# Side-chain edits to a nanobody against a DUF7344 domain-containing protein

The target is a DUF7344 domain-containing protein from Haladaptatus sp. W1.

Target sequence: MTGRQTRESTIELAGRRDTTLSATMLFDVLASPHRRFILTHMSPENEITVDELARRLVIWETDRMVTDTVDENSHRIRTKLVHVHLPKLADKGLIDYDREQGTVVLRETEALDAIEQFLELTDHL

Starting nanobody, numbered sequentially like the target: DVQLVESGGGLVQAGGSLRVSCAASGRTSRIGAMGWFRQAPGKEREFVAAISWSDGSTYYADSVKGRFTISRDSAKNTVYLQMNSLKPEDTAVYYCAAAPGWRLNVRQFEFLVNYWGQGTQVTVSS

The two are predicted to dock like this:
């Protein structure tokens, strides 16, 4: 039984938390379409390279099929991933980011469950 | 996580019909689209068809348009591929696939797949 923490807060990330503060932090994480994509389009507990993640983001963002120029467009996204998005998600415990190997793992956590429930709700609003 | 199980493969004569199905289980709330790929021996896996979970829109490879129909039963988390006017070149292992994501464009499905089934053999004889 996950208890009231998961149900009541939907965004409570670990153990007992101030629901209002946790909600504010979660909204900050979800403010970026790129961070929402990362949280919803990765297979939890499976490794992906930063380069492949950037490629997928370019495809998703441009609403295009893969082309020979995707690598060049990926540089801009990769820079934001490395310097902004991945560090922020890692600081919240949502991913493991290995900067040396350039790899990312989305962690299957109660926090991820709460995020998915929140995104499903707002998808219909 | 998401598990995909295909069924319905088999042997059929050219010109015949066959329906394959794929049931999803596990963390199915992550699914934004489902579809099918196929792989003939010694060839690369190729996209066949996809259907969006949100709006039911479909997308087909040119080689199967007009002969294959993808559909879904969202209550059962199941996708179907009805294959009509089958040709020997349709012989392949057919793999169910799923892509996560809110508002996934079905045309992007081919490039964003995260989950794969084990495959079901379809053989079309002359």
């Amino acid at each position: 039984m996950t208890g009231r923490q998961t149900r009541e807060s939907t965004i409570e990330l670990a153990g007992r938390r101030d629901t209002t503060l946790s909600a504010t932090m979660l909204f900050d994480v979800l403010a970026s379409p790129h961070r929402r994509f990362i949280l919803t389009h990765m297979s939890p507990e499976n490794e992906i390279t930063v380069d492949e993640l950037a490629r997928r983001l370019v495809i998703w963002e441009t609403d295009r099929m893969v082309t020979d120029t995707v690598d060049e467009n990926s540089h801009r996204i990769r820079t934001k991933l490395v310097h902004v998005h991945l560090p922020k998600l890692a600081d919240k415990g949502l991913i493991d980011y290995d900067r040396e190997q350039g790899t990312v793992v989305l962690r299957e956590t109660e926090a991820l469950d709460a995020i998915e429930q929140f995104l499903e709700l707002t998808d219909h609003l | 996580d998401v598990q995909l199980v295909e069924s319905g493969g088999g042997l059929v004569q050219a010109g015949g019909s066959l329906r394959v199905s794929c049931a999803a289980s596990g963390r199915t709330s992550r699914i934004g689209a489902m579809g099918w790929f196929r792989q003939a021996p010694g060839k690369e896996r190729e996209f066949v068809a996809a259907i969006s979970w949100s709006d039911g829109s479909t997308y087909y490879a040119d080689s199967v348009k007009g002969r294959f129909t993808i559909s879904r039963d969202s209550a059962k988390n199941t996708v179907y591929l009805q294959m009509n006017s089958l040709k020997p070149e349709d012989t392949a292992v057919y793999y169910c696939a799923a892509a996560p994501g809110w508002r996934l464009n079905v045309r992007q499905f081919e490039f964003l797949v995260n989950y794969w089934g084990q495959g079901t053999q379809v053989t079309v004889s002359s």

Every structure and outcome here is a computational prediction, not an experimental measurement.

## CDR3 along the target's helices and the D63 loop

By the model's reckoning, the variant with G to A at position 101, in CDR3, is a stronger binder than the starting design. Glycine only grazes the target's T40 and H41, whereas alanine packs against its F37. The added methyl group plausibly supplies nonpolar contact and restricts a flexible loop. This variant becomes the working design.

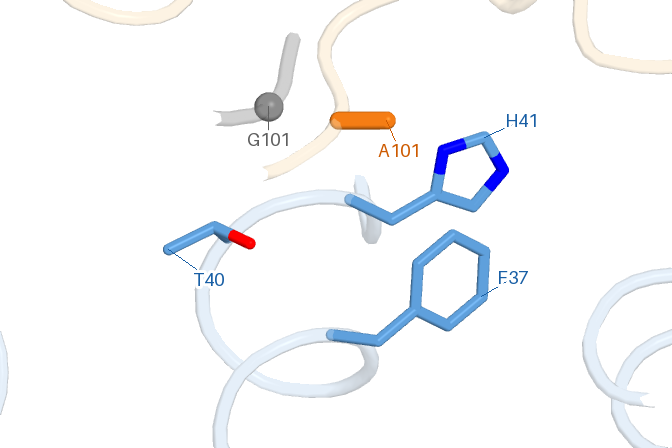
G to A at position 101 beside target F37, T40 and H41, with the old side chain in gray, the new in orange and target residues in blue. Throughout, dashed lines are the polar contacts of just the one model drawn; the text goes by what most predictions agree on, which may be fewer bonds.

For F to S at position 111, also in CDR3, the predicted effect on binding is neutral. Serine touches the target's I59 as phenylalanine does, which suggests that the ring is dispensable here. The working design keeps F111.

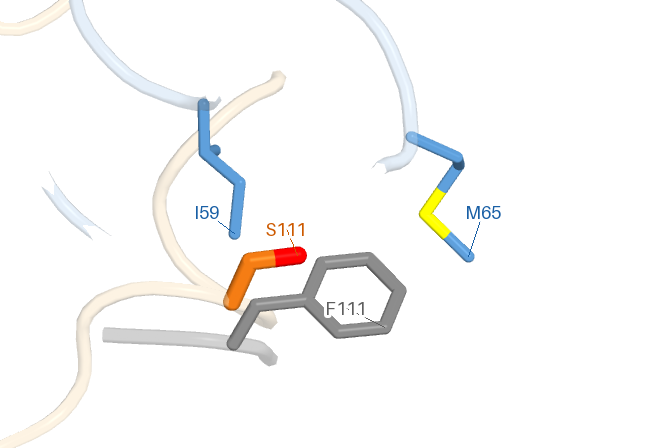
F to S at position 111, with target I59 and M65.

With N to K at position 105 of CDR3, predicted binding improves. Asparagine makes only marginal contact with the target's loop residue D63, while the longer, positively charged lysine forms a salt bridge with it. That pairing probably explains the gain, and K105 is carried forward.

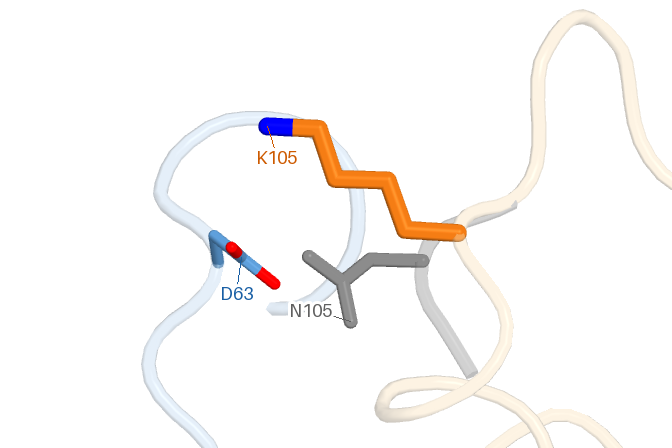
N to K at position 105, with target D63.

Against the working design, the variant with K to P at position 105 loses on predicted affinity. Proline merely brushes the target's W60, and neither position 105 nor the binder's R107 now pairs with D63. Proline lacks a charge and constrains the backbone, either of which could contribute. Lysine stays.

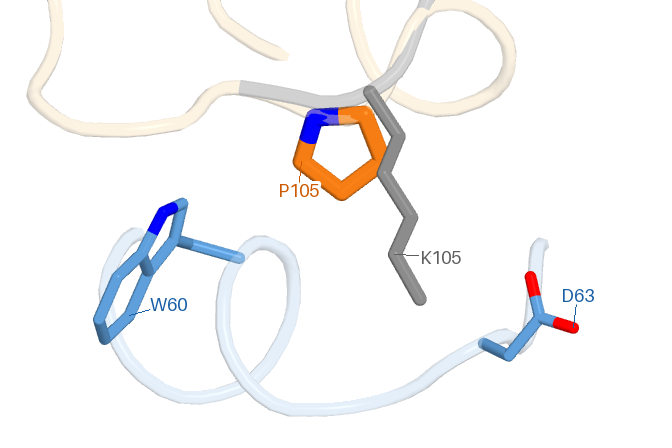
K to P at position 105, with target W60 and D63.

When F to L at position 111 is assessed, the binder is predicted to underperform the working design by a wide margin. Leucine preserves the packing against the target's I59 and M65. Elsewhere, the backbones of binder P100 and W102 lose hydrogen bonds to target H41 and T40, and binder A101 leaves target F37. Since serine is tolerated, the missing ring is an unlikely cause, and leucine may instead disturb the loop's conformation. The edit is dropped.

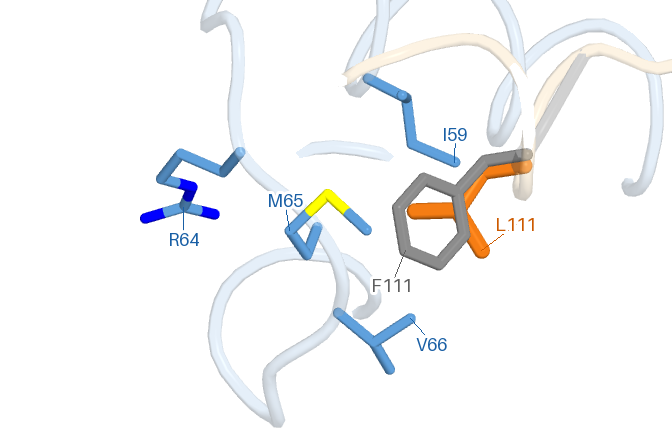
F to L at position 111, with target I59, R64, M65 and V66.

## CDR1 and CDR3 around W60 and the acidic residues

The next variant combines S to G at position 29, in CDR1, with R to Y at position 103, in CDR3, and its predicted engagement with the target remains steady. Position 29 lies at the fringe of the interface, near the target's E120, with either residue. Arginine at 103 hydrogen-bonds to the backbone of target L125, whereas tyrosine bonds through its own backbone to target W60. The exchange may be roughly even, and neither edit is kept.

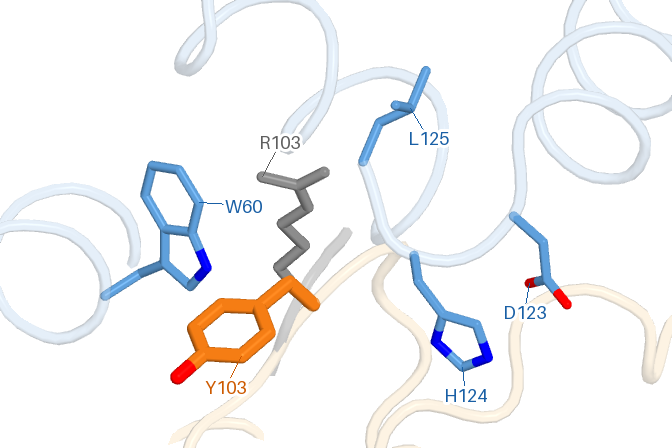
R to Y at position 103, with target W60, D123, H124 and L125.

In the model's estimate, the variant with R to K at position 27, in CDR1, and R to G at position 103 is a weaker binder than the working design. R27 forms salt bridges with the target's E108, D113 and E116, but lysine, with its more compact charged group, misses E116. Glycine trades the bond to target L125 for a backbone bond to W60, while the neighboring binder W102 loses its backbone bonds to target T40 and W60. Either edit could be responsible, and both are discarded.

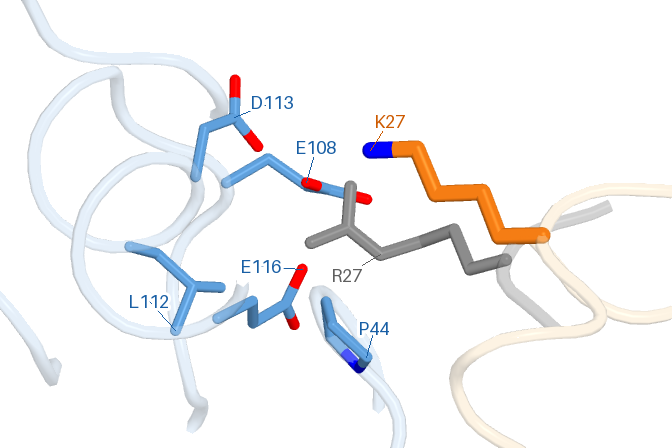
R to K at position 27, with target P44, E108, L112, D113 and E116.

For F to Y at position 111, the computed verdict on binding is neutral. Tyrosine rests against the target's I59 and M65 just as phenylalanine does, and its hydroxyl finds no evident partner. F111 remains.

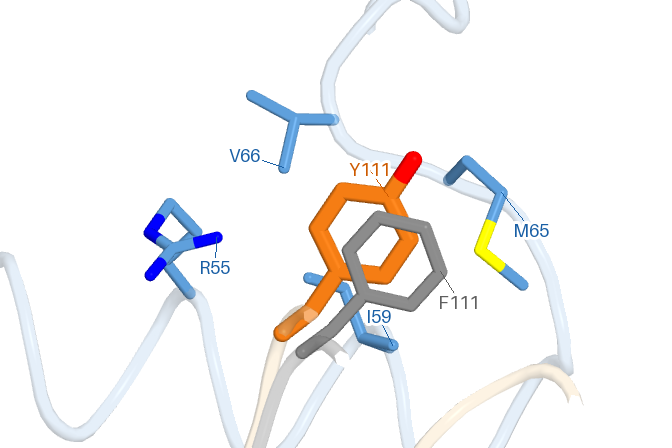
F to Y at position 111, with target R55, I59, M65 and V66.

With R to G at position 103 and L to V at position 104, both in CDR3, predicted binding holds steady. Glycine again exchanges the bond to target L125 for a backbone bond to W60, a residue that leucine and valine at 104 only skim. The tolerance of glycine here hints that lysine at 27 causes the earlier loss, although neither edit is tested alone. The working design is unchanged.

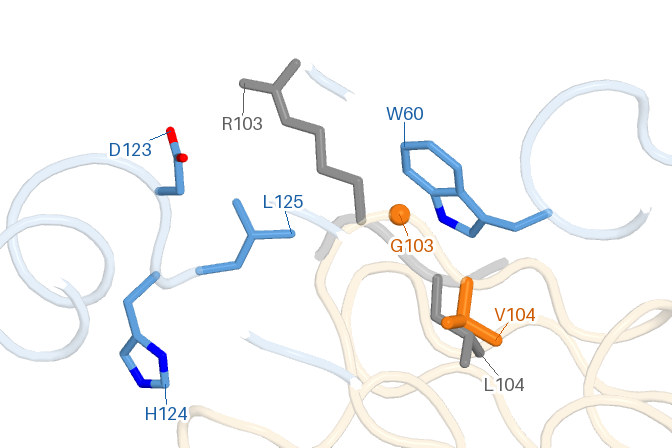
R to G at position 103 and L to V at position 104, with target W60, D123, H124 and L125.

## The surface from F37 and H41 to I59

Against the working design, the variant with P to L at position 100 and L to M at position 112, both in CDR3, wins on predicted affinity. Leucine at 100 retains proline's packing and backbone hydrogen bond with the target's H41. Methionine at 112 keeps the contacts with target F37, H41 and R56 and extends them to I59 and W60. Its long, flexible side chain may fit this largely nonpolar patch better, but the gain cannot be assigned to one edit. Both enter the working design.

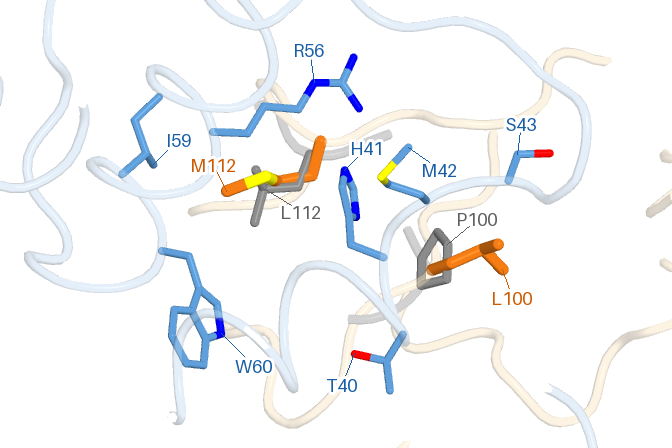
P to L at position 100 and L to M at position 112, with target T40, H41, M42, S43, R56, I59 and W60.

Assessed with R to W at position 30, in CDR1, and Q to I at position 108, in CDR3, the binder is predicted to fall far short of the working design. R30 hydrogen-bonds to the backbone of target L39, T40 and M42 and forms a salt bridge with E116. Tryptophan offers only packing, against T40, E116, L119 and E120. Likewise, Q108 hydrogen-bonds to target D63 and the backbone of I59 and W60, whereas isoleucine simply lies against them. Losing these polar interactions is the likely cost, though each edit's share is unknown. Neither is retained.

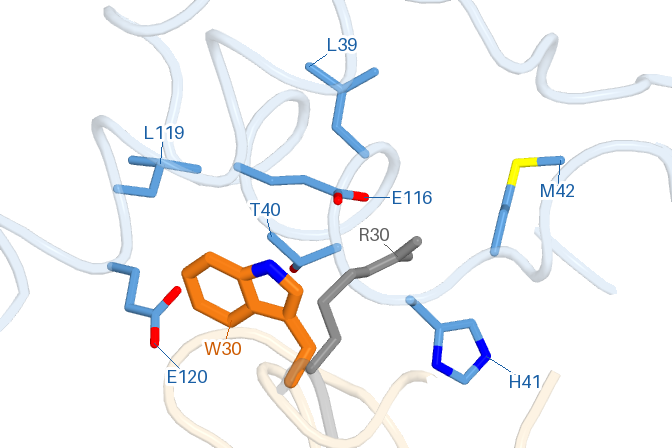
R to W at position 30, with target L39, T40, H41, M42, E116, L119 and E120.

With A to Y at position 101, modelled engagement with the target stays level. In the current working design alanine only lightly touches target F37, T40 and H41, while tyrosine packs against these and W60. However, binder W102 loses its backbone bonds to target T40 and W60, which may offset the added surface. Alanine stays.

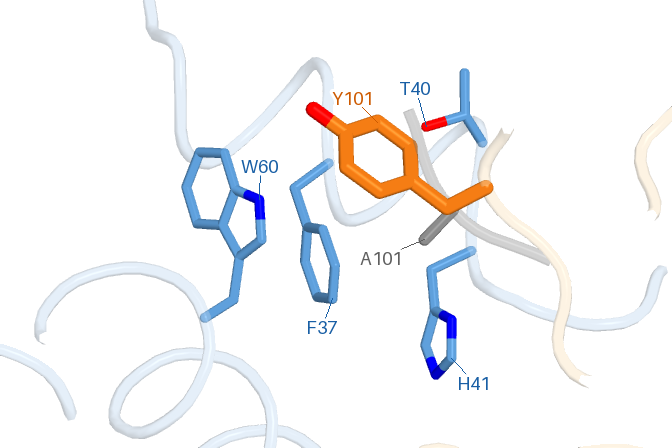
A to Y at position 101, with target F37, T40, H41 and W60.

## CDR3 hydrogen bonds near H41 and W60

By the model's reckoning, the variant with N to T at position 114, at the end of CDR3, binds more weakly than the working design. Asparagine hydrogen-bonds to the backbone of target H41, whereas threonine only packs against S43. The shorter, branched side chain probably cannot reach the same partner, and N114 is kept.

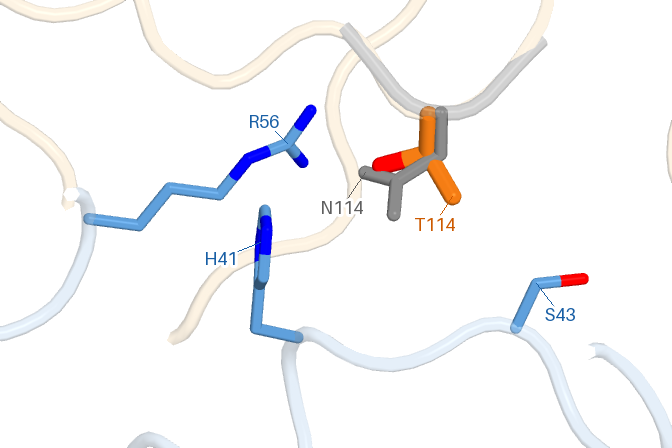
N to T at position 114, with target H41, S43 and R56.

For Q to H at position 108, the predicted effect on binding is strongly unfavorable. Histidine keeps the bond to the backbone of target I59 and adds one to that of T62, but gives up glutamine's bonds to W60 and D63. The backbones of binder W102 and R103 also lose bonds, to target T40 and W60 respectively. As the isoleucine variant also hints, this site seems to need the reach and geometry of glutamine's amide. Q108 remains.

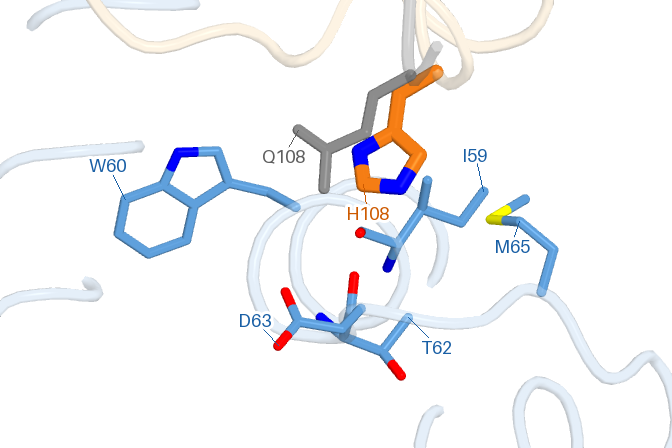
Q to H at position 108, with target I59, W60, T62, D63 and M65.

With R to S at position 103, predicted binding improves. Arginine here bonds to the target's W60 only through its backbone, while serine both hydrogen-bonds to W60 and packs against it. Binder A101 also settles against target F37 and T40 and forms a backbone-to-backbone bond with T40, although W102 loses its own backbone bonds to T40 and W60. Since the glycine and tyrosine variants bring no gain, the advantage may lie in a side chain that is both small and polar. The edit is kept.

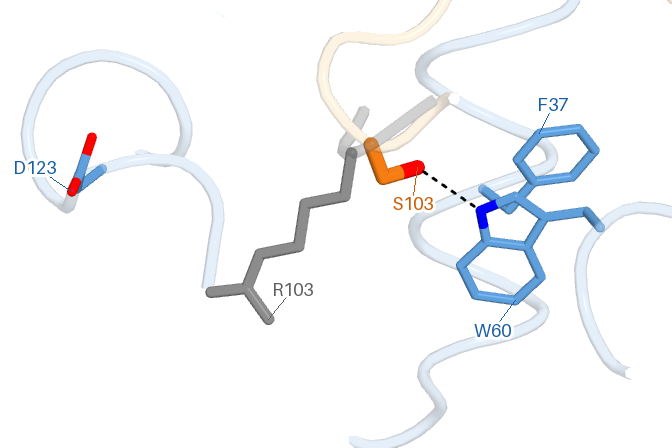
R to S at position 103, with target F37, W60 and D123.

## What the target favors

The serine variant is the best design overall, carrying L100, A101, S103, K105 and M112. It is predicted to bind far better than the starting nanobody, and its interface is modelled with confidence.

Final sequence: DVQLVESGGGLVQAGGSLRVSCAASGRTSRIGAMGWFRQAPGKEREFVAAISWSDGSTYYADSVKGRFTISRDSAKNTVYLQMNSLKPEDTAVYYCAAALAWSLKVRQFEFMVNYWGQGTQVTVSS

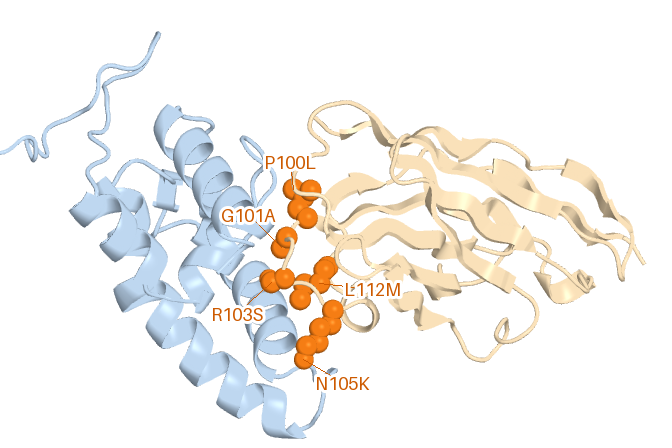
The whole final complex, with the target in pale blue, the binder in pale orange and side chains that differ from the start as orange spheres.

The predictions favor a binder whose CDR3 covers the helical surface formed by target F37, T40, H41, R56, I59 and W60. Alanine suffices at binder position 101, a small polar residue suits 103, and leucine at 100 with methionine at 112 is favored as a pair. Binder W102, which is never varied, packs against target T40, L119, E120 and H124.

Around this core, the predictions favor positive charge at 105 facing target D63, and the amides of Q108 and N114 bonding to the target's backbone. The CDR1 arginines at 27 and 30, which pair with target E108 and E116 respectively, also appear worth keeping, though each is replaced only alongside another edit.

Position 111 accepts phenylalanine, tyrosine or serine, but leucine there is strongly disfavored. The predictions also argue against proline at 105, histidine at 108, threonine at 114, and replacing the polar side chains at 30 and 108 together with hydrophobic ones.